# A minibinder for a DUF1036 domain-containing protein

Target, a DUF1036 domain-containing protein from Cyanophyceae: MKLKILGSAAIATITGVFMSSLGLVFTAPARADFVVCNRAAKKAFVAVSWTDPQGQTWSRGWLQLQPGACGSALKTRVSNAEIGVYAETLSGGIVAGNTRRCVIWVQVEPSWNIREAGNPTRCQGKGREMKAFEMIRTGSSPDYTYEVFD

Starting binder, 91 residues: MEEDIKDLKDALESMIKKSKGDPEFQKELEEALKKYKKSPLDVENLKKVVKKAADAYKKFKKKHKGSELEKKFSIIYERAFKRLAIELGLV

Computed backbone of the complex, before any changes:
Amino acid sequence: MKLKILGSAAIATITGVFMSSLGLVFTAPARADFVVCNRAAKKAFVAVSWTDPQGQTWSRGWLQLQPGACGSALKTRVSNAEIGVYAETLSGGIVAGNTRRCVIWVQVEPSWNIREAGNPTRCQGKGREMKAFEMIRTGSSPDYTYEVFD
Amino acid sequence: MEEDIKDLKDALESMIKKSKGDPEFQKELEEALKKYKKSPLDVENLKKVVKKAADAYKKFKKKHKGSELEKKFSIIYERAFKRLAIELGLV
């Protein structure tokens, strides 16, 4: 009886349902990251700041996003965390707040990570600058999506 | 370098679009964009474009000190013109 059910119509129906179920499994990998999406008119430059499990404060940048693009700024579980965001767009948008963290606005390498990012005396080197980050409290979800606007 | 050159173009276009209230500044940026388009990958031309845009922005900043538009333009200038100026060895 199984092989008769696998006739042309039955195979198509079963395959369609299976493909939908498999599609859901493949579209939901265990994402545990802080994602930023650029909703501005021009390219966005994004830095993030976090505190690691040992209590050390870090900052990382620059995630560069074309208009409409999304990217992972931090690949870790972000449930019940406080993540800082600083962003600028070439269309004049800014994401900023009240928490100072060190960035490198000029760099040779594709990216940078700064240890002790909350310490201004560690931010005196060439191209280093304290920026005021907006602090985001994440919910219980292991991931978070933040949107940048102009 | 290629992304930074594209960022220069995008910055000029964005500032031109937003500078209707200062036709002299808008004209200077349009001239810089025209110069860029003549030789967009030529390093010596890019140096001249960046210098021209920087000179125009310095006058704009003095004239419009503290305005909301000047604040937006300082972000765009830092990201596109100043960064490229450093890569070109102008500063």

## The site

The binder meets the target with two helices. On helix 1, Glu3 and Asp7 form salt bridges with target Lys43, Asp10 and Glu13 pair with target Lys42, and Ser14 hydrogen-bonds to the backbone of target Leu90.

On helix 4, Ile75 lies against target Glu88 and Ile94, and Ile76 against target Leu90 and Gly92. Binder Arg79 rests on target Phe45 and Trp62 while pairing with Glu88, and binder Lys82 and Ile86 contact target Trp105.

The structures and binding outcomes described here are all computed predictions, with no measurements behind them. Each variant is made from, and compared with, the baseline, meaning the best design up to that point.

## Helix 4 and the Lys42 contacts

The form of the binder with valine 49 to isoleucine and isoleucine 75 to glycine is predicted to grip the target far less tightly. No reliable bound arrangement emerges for it. Glycine removes the side chain that covers target Glu88 and Ile94 and may also loosen helix 4. Binder Val49, on helix 3, has no regular target contact, but its substitution could contribute too. The baseline is unchanged.

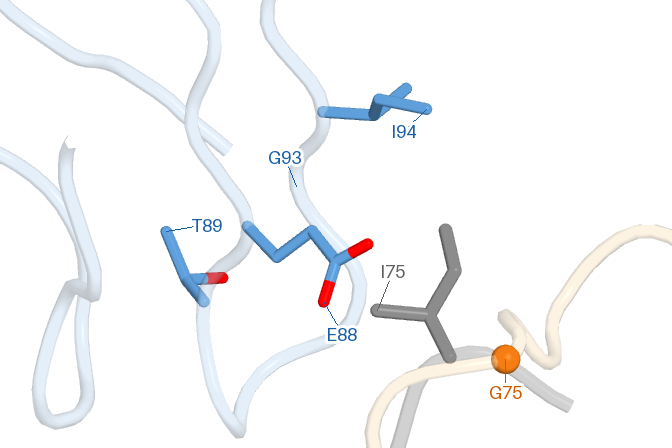
Isoleucine 75 to glycine, overlaid on the baseline's pose, with the old side chain in gray, the new residue in orange and target Glu88, Thr89, Gly93 and Ile94 in blue. Throughout, dashed lines are the polar contacts of just the one model drawn; only those that persist from model to model count as bonds in the text.

The variant with aspartate 10 to alanine and isoleucine 86 to tyrosine gains predicted affinity. Ala10 gives up the salt bridge and only grazes target Lys42 and Leu90. Where Ile86 meets target Trp105, Tyr86 lies against target Val106 and Lys126. Binder Lys18 also gains contact with target Ser91, and binder Ile75 with target Gly92. The ring's longer reach may outweigh the lost charge pair, though neither substitution is tested alone. Both enter the baseline.

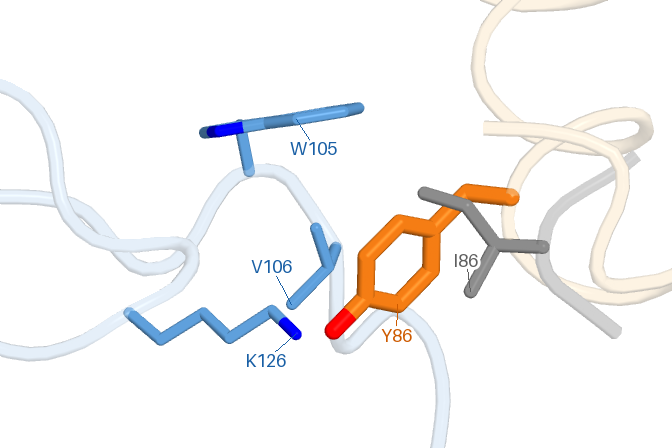
Isoleucine 86 to tyrosine, with target Trp105, Val106 and Lys126.

For arginine 79 to tryptophan with glutamate 87 to valine, predicted binding goes down sharply. Trp79 still lies on target Phe45 and Trp62 and reaches Val108, but it leaves Leu90 and offers Glu88 a hydrogen bond in place of a salt bridge. Val87 loses a faint contact with target Val106, and binder Glu78 comes close to the like-charged target Glu129. Losing the positive partner for Glu88 is a plausible cause, but the two substitutions cannot be separated. Neither is kept.

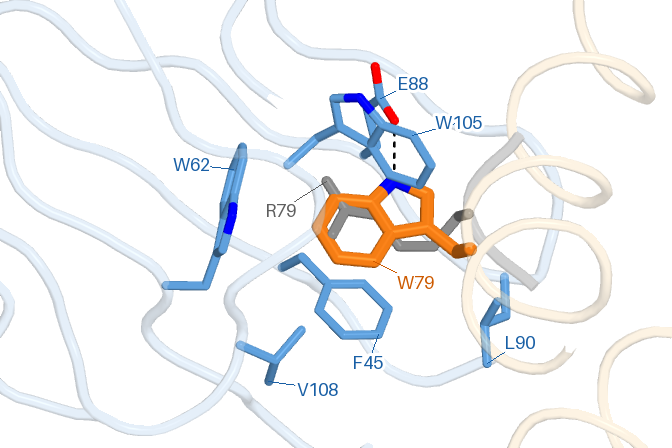
Arginine 79 to tryptophan, with target Phe45, Trp62, Glu88 and Val108.

With leucine 69 to glutamate and lysine 82 to alanine, the computed affinity for the target falls steeply. Position 69, on helix 4, has no lasting target contact as either residue. Ala82 only brushes target Trp105, which the long lysine chain lies against. Binder Lys72 also leaves target Gly92, and new contacts from binder Lys18 and Arg83, to target Ser91 and Trp105 respectively, apparently do not compensate. Either poorer packing on the tryptophan or a disturbed binder fold could be responsible. The baseline stands.

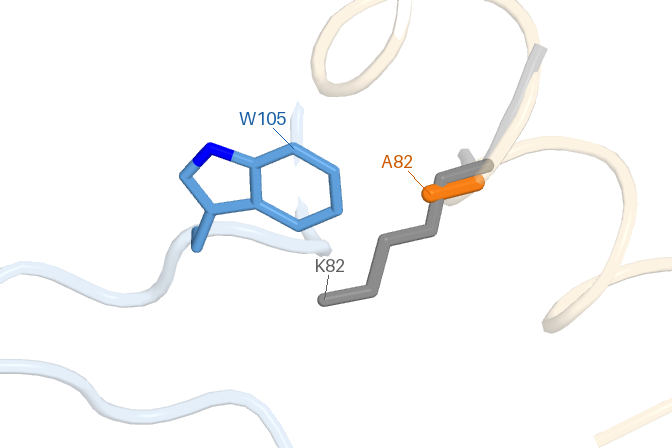
Lysine 82 to alanine, with target Trp105.

The glutamate 78 to threonine form is expected to grip the target about as tightly as the baseline. Neither side chain at this helix 4 position engages the target consistently, which fits the lack of effect. Glu78 stays.

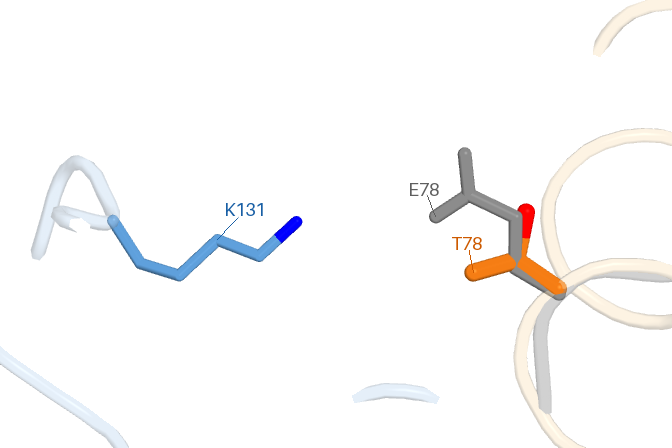
Glutamate 78 to threonine, with target Lys131.

The glutamate 13 to tyrosine variant roughly keeps its predicted affinity. The salt bridge to target Lys42 disappears, and the tyrosine finds no stable contact to replace it. This charge pair seems to add little, as is common for salt bridges that compete with water. The substitution is not carried forward.

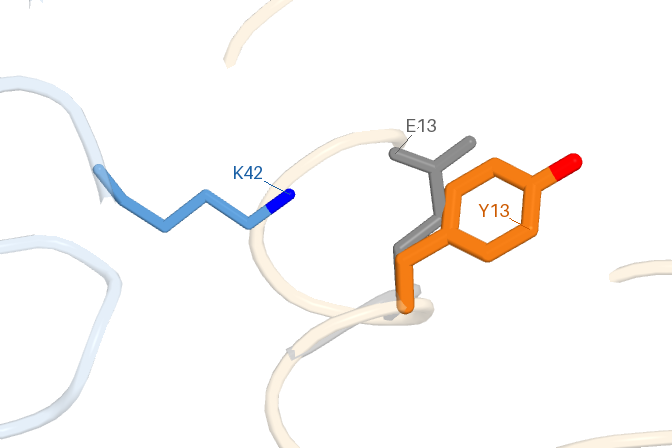
Glutamate 13 to tyrosine, with target Lys42.

## The Trp105 loop, the Leu90 turn and the binder's tail

For tyrosine 86 to proline with glutamate 87 to glutamine, modelled binding goes down. Pro86 loses the tyrosine's contacts with target Val106 and Lys126, while Gln87 trades a light touch on target Val106 for one on Val108. Binder Arg79 gains target Trp105 and binder Arg83 bonds to the backbone of target Gln107, but binder Ile75 leaves target Gly92. The missing ring and proline's tendency to break helices may both matter, although the glutamine's share is unknown. Both substitutions are dropped.

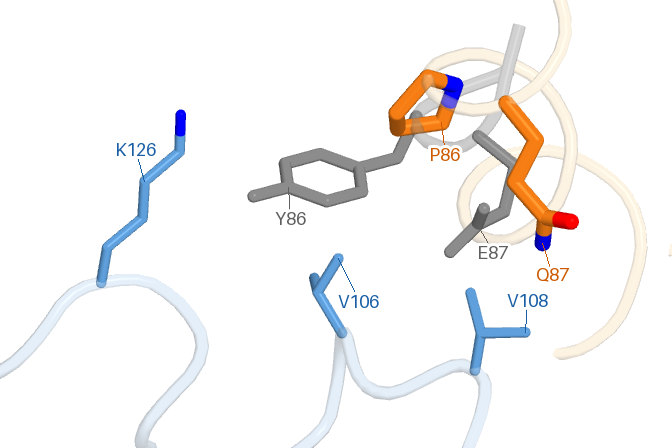
Tyrosine 86 to proline and glutamate 87 to glutamine, with target Val106, Val108 and Lys126.

With isoleucine 76 to valine and arginine 83 to glutamine, predicted affinity falls. Ile76 spans target Leu90, Ser91 and Gly92, whereas valine, one carbon smaller, reaches only Leu90. Further along helix 4, Gln83 loses arginine's contact with target Val108 and merely skims Trp105. Binder Lys18 and Ile75 also lose their contacts with target Ser91 and Gly92. Both shorter side chains appear to cover the target less well, and the baseline is retained.

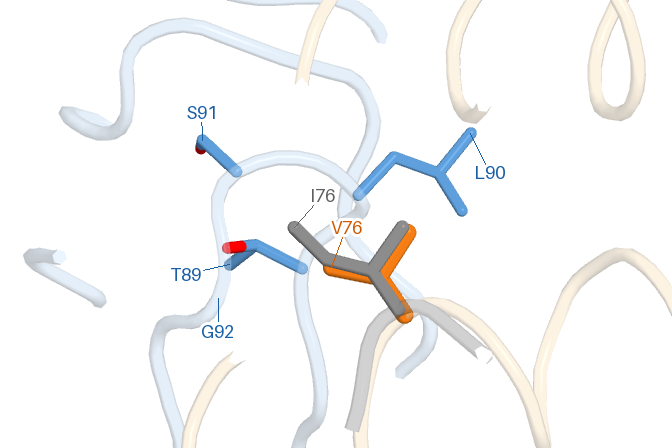
Isoleucine 76 to valine, with target Thr89, Leu90, Ser91 and Gly92.

The valine 91 to isoleucine form of the binder is predicted to grip the target more tightly. This is the binder's C-terminal residue, and it has no sustained target contact before or after, so the contacts do not explain the gain. Ile91 joins Ala10 and Tyr86 in the baseline.

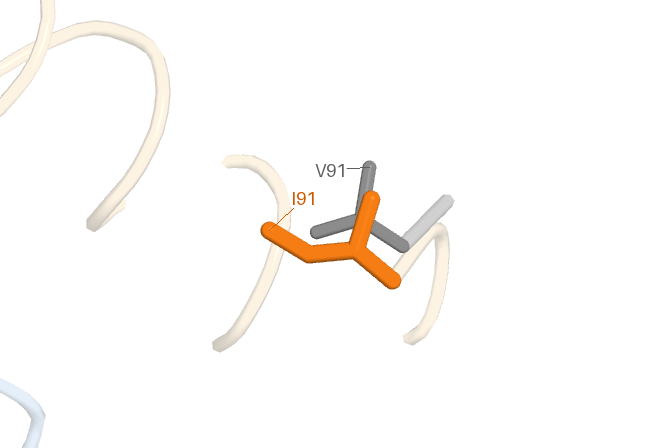
Valine 91 to isoleucine, with no target residue near enough to draw.

## The strands at Glu88 and Ile94, and the Lys43 contacts

The variant with glutamate 3 to leucine and isoleucine 75 to phenylalanine loses a great deal of predicted affinity. It cannot be placed on the target with confidence, so only the old contacts offer clues. Leucine cannot reproduce the salt bridge to target Lys43, and a phenyl ring may be too bulky where isoleucine fits against target Glu88, Gly92 and Ile94. Neither substitution is adopted.

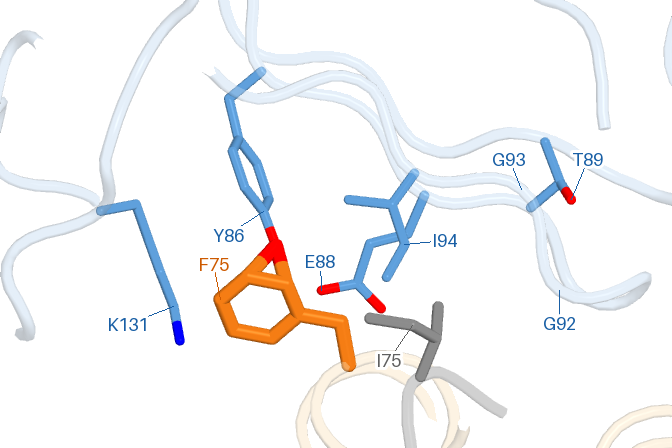
Isoleucine 75 to phenylalanine, with target residues including Glu88, Gly92 and Ile94.

For isoleucine 75 to alanine with glutamate 78 to valine, computed binding goes far down. Ala75 still meets target Glu88 and Ile94 but no longer Gly92, and position 78 remains off the interface. Binder Ser14 gains contact with target Lys42, and binder Arg79 a hydrogen bond to the backbone of target Trp105. Since threonine is tolerated at 78, thinner packing at 75 is the likelier cause, though valine may have its own cost. The baseline is unchanged.

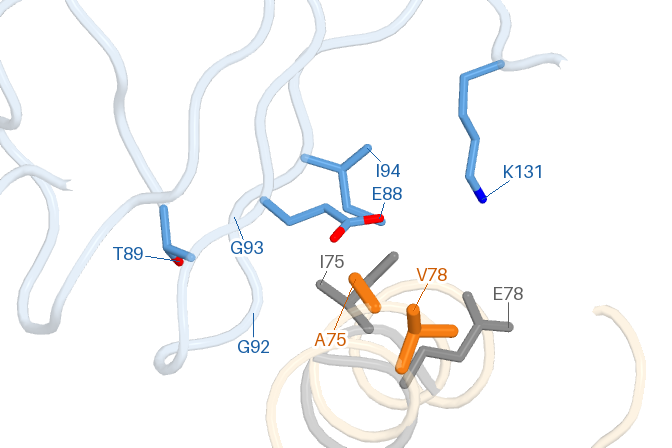
Isoleucine 75 to alanine and glutamate 78 to valine, with target Glu88, Gly92, Ile94 and Lys131.

With aspartate 7 to isoleucine, the binder's predicted affinity falls sharply. Asp7 lies against target Lys43 and Leu90 and pairs with the lysine's charge. Isoleucine keeps Leu90 and adds target Phe45 but abandons Lys43, and the bridge from binder Glu13 to target Lys42 also goes. That bridge looks dispensable in the Tyr13 variant, which points to the Lys43 pairing as the important loss. Asp7 stays.

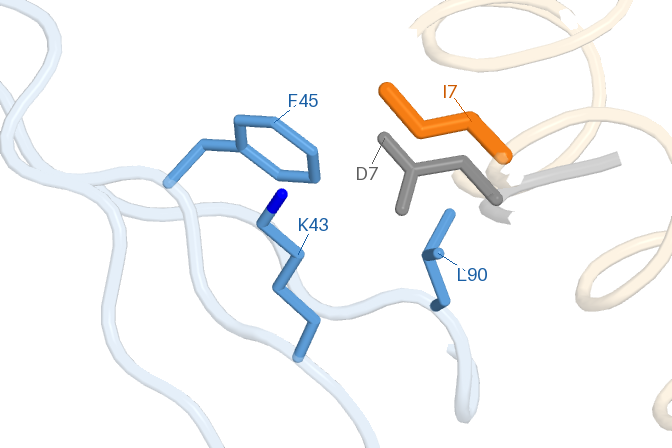
Aspartate 7 to isoleucine, with target Lys43, Phe45 and Leu90.

## The basic side chains of helix 4

The lysine 72 to leucine form is predicted to grip the target much less tightly. Both side chains rest on target Gly92, so the contacts leave the result unexplained. Lysine's charge or its suitability for an exposed position may matter, and it is retained.

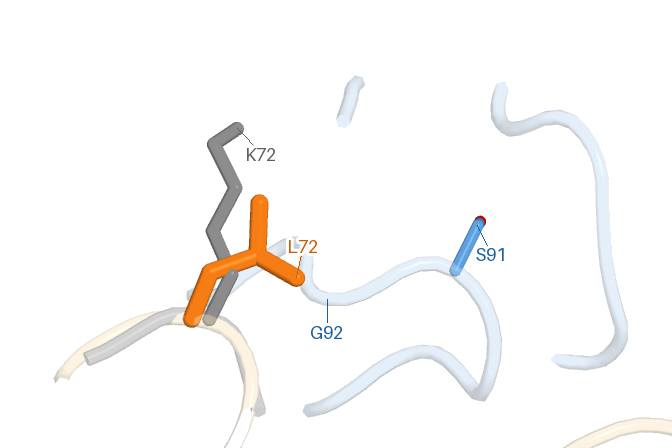
Lysine 72 to leucine, with target Ser91 and Gly92.

The arginine 83 to lysine variant loses much of its computed affinity. In this baseline, Arg83 lies against target Val106 and Val108 and hydrogen-bonds to the Val106 backbone. Lysine keeps only the Val108 contact. Because the charge is the same, the reach and hydrogen bonding of arginine's guanidinium group probably make the difference. Arg83 stays.

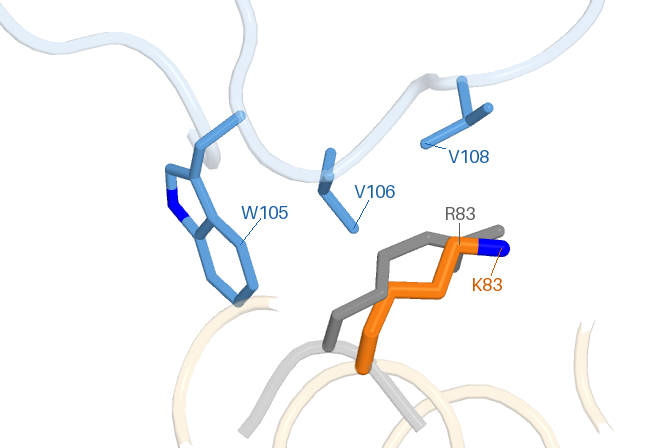
Arginine 83 to lysine, with target Trp105, Val106 and Val108.

For lysine 82 to tyrosine, predicted binding goes down by a wide margin. Tyrosine contacts target Trp105 as lysine does, so no lost contact accounts for this. A flexible, positive side chain may suit the electron-rich indole better than a neutral one, which would also fit the Ala82 variant. The baseline keeps Lys82.

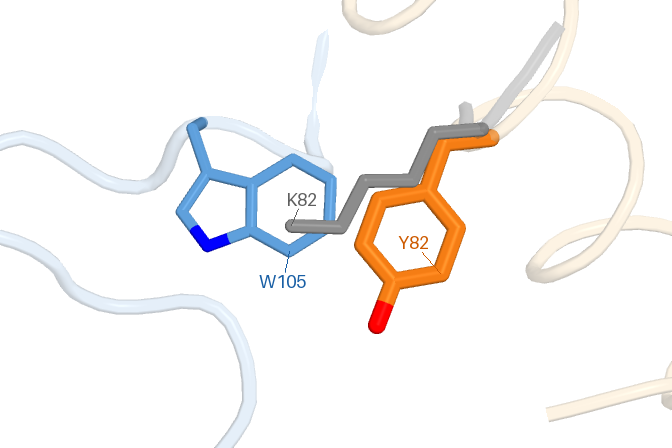
Lysine 82 to tyrosine, with target Trp105.

With isoleucine 75 to alanine and arginine 79 to histidine, modelled affinity falls steeply. Ala75 loses target Ile94. His79 keeps target Phe45 and Trp62 and exchanges Leu90 for Trp105, but like Trp79 it replaces the Glu88 salt bridge with a hydrogen bond. Binder Ser14, Lys18 and Glu78 gain contacts, while binder Glu13 and Arg83 lose target Lys42 and Val108, respectively. Reduced packing and lost charge are both plausible causes, and neither substitution is kept.

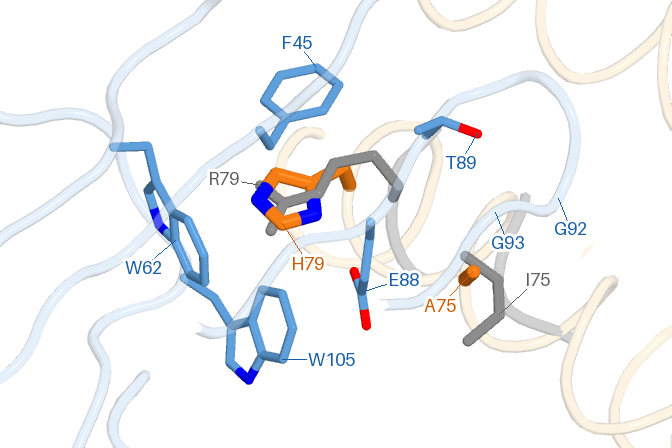
Arginine 79 to histidine and isoleucine 75 to alanine, with target Phe45, Trp62, Glu88, Gly92 and Trp105.

## The whole interface

The best design carries aspartate 10 to alanine, isoleucine 86 to tyrosine and valine 91 to isoleucine. It is predicted to bind far better than the starting binder, and its interface is modelled with confidence.

Final binder: MEEDIKDLKAALESMIKKSKGDPEFQKELEEALKKYKKSPLDVENLKKVVKKAADAYKKFKKKHKGSELEKKFSIIYERAFKRLAYELGLI

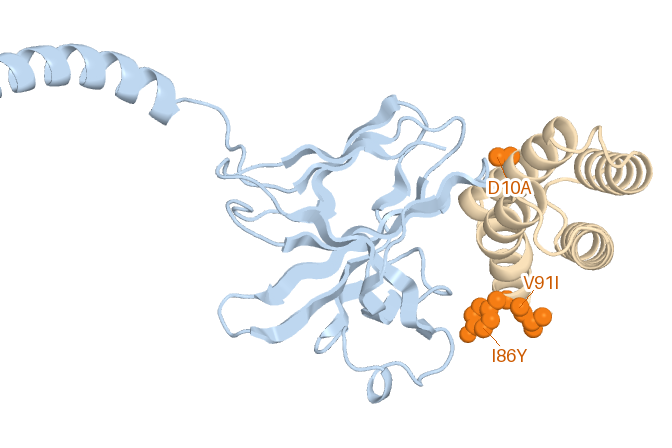
The final complex, with the target in pale blue, the binder in pale orange and the side chains that differ from the start as orange spheres.

On helix 1, the predictions favor an acidic partner for target Lys43, most clearly binder Asp7, while the acids facing target Lys42 appear individually replaceable. On helix 4, they favor isoleucines at 75 and 76 over the target stretch from Glu88 to Ile94, and Arg79 to combine aromatic packing with a salt bridge, although the evidence for these three comes from paired substitutions. Single substitutions support Lys72 at target Gly92, Lys82 at target Trp105 and Arg83 at the target Val106 backbone. Binder Tyr86 is favored together with Ala10, and Ile91 helps for reasons the contacts do not show.

The changes to avoid, by these predictions, are shrinking or enlarging binder Ile75, putting glycine or proline into the contact face of helix 4, shortening Arg83, and trading the charged side chains at binder positions 7, 72, 79 and 82 for hydrophobic or aromatic ones, even when the replacement still touches the target.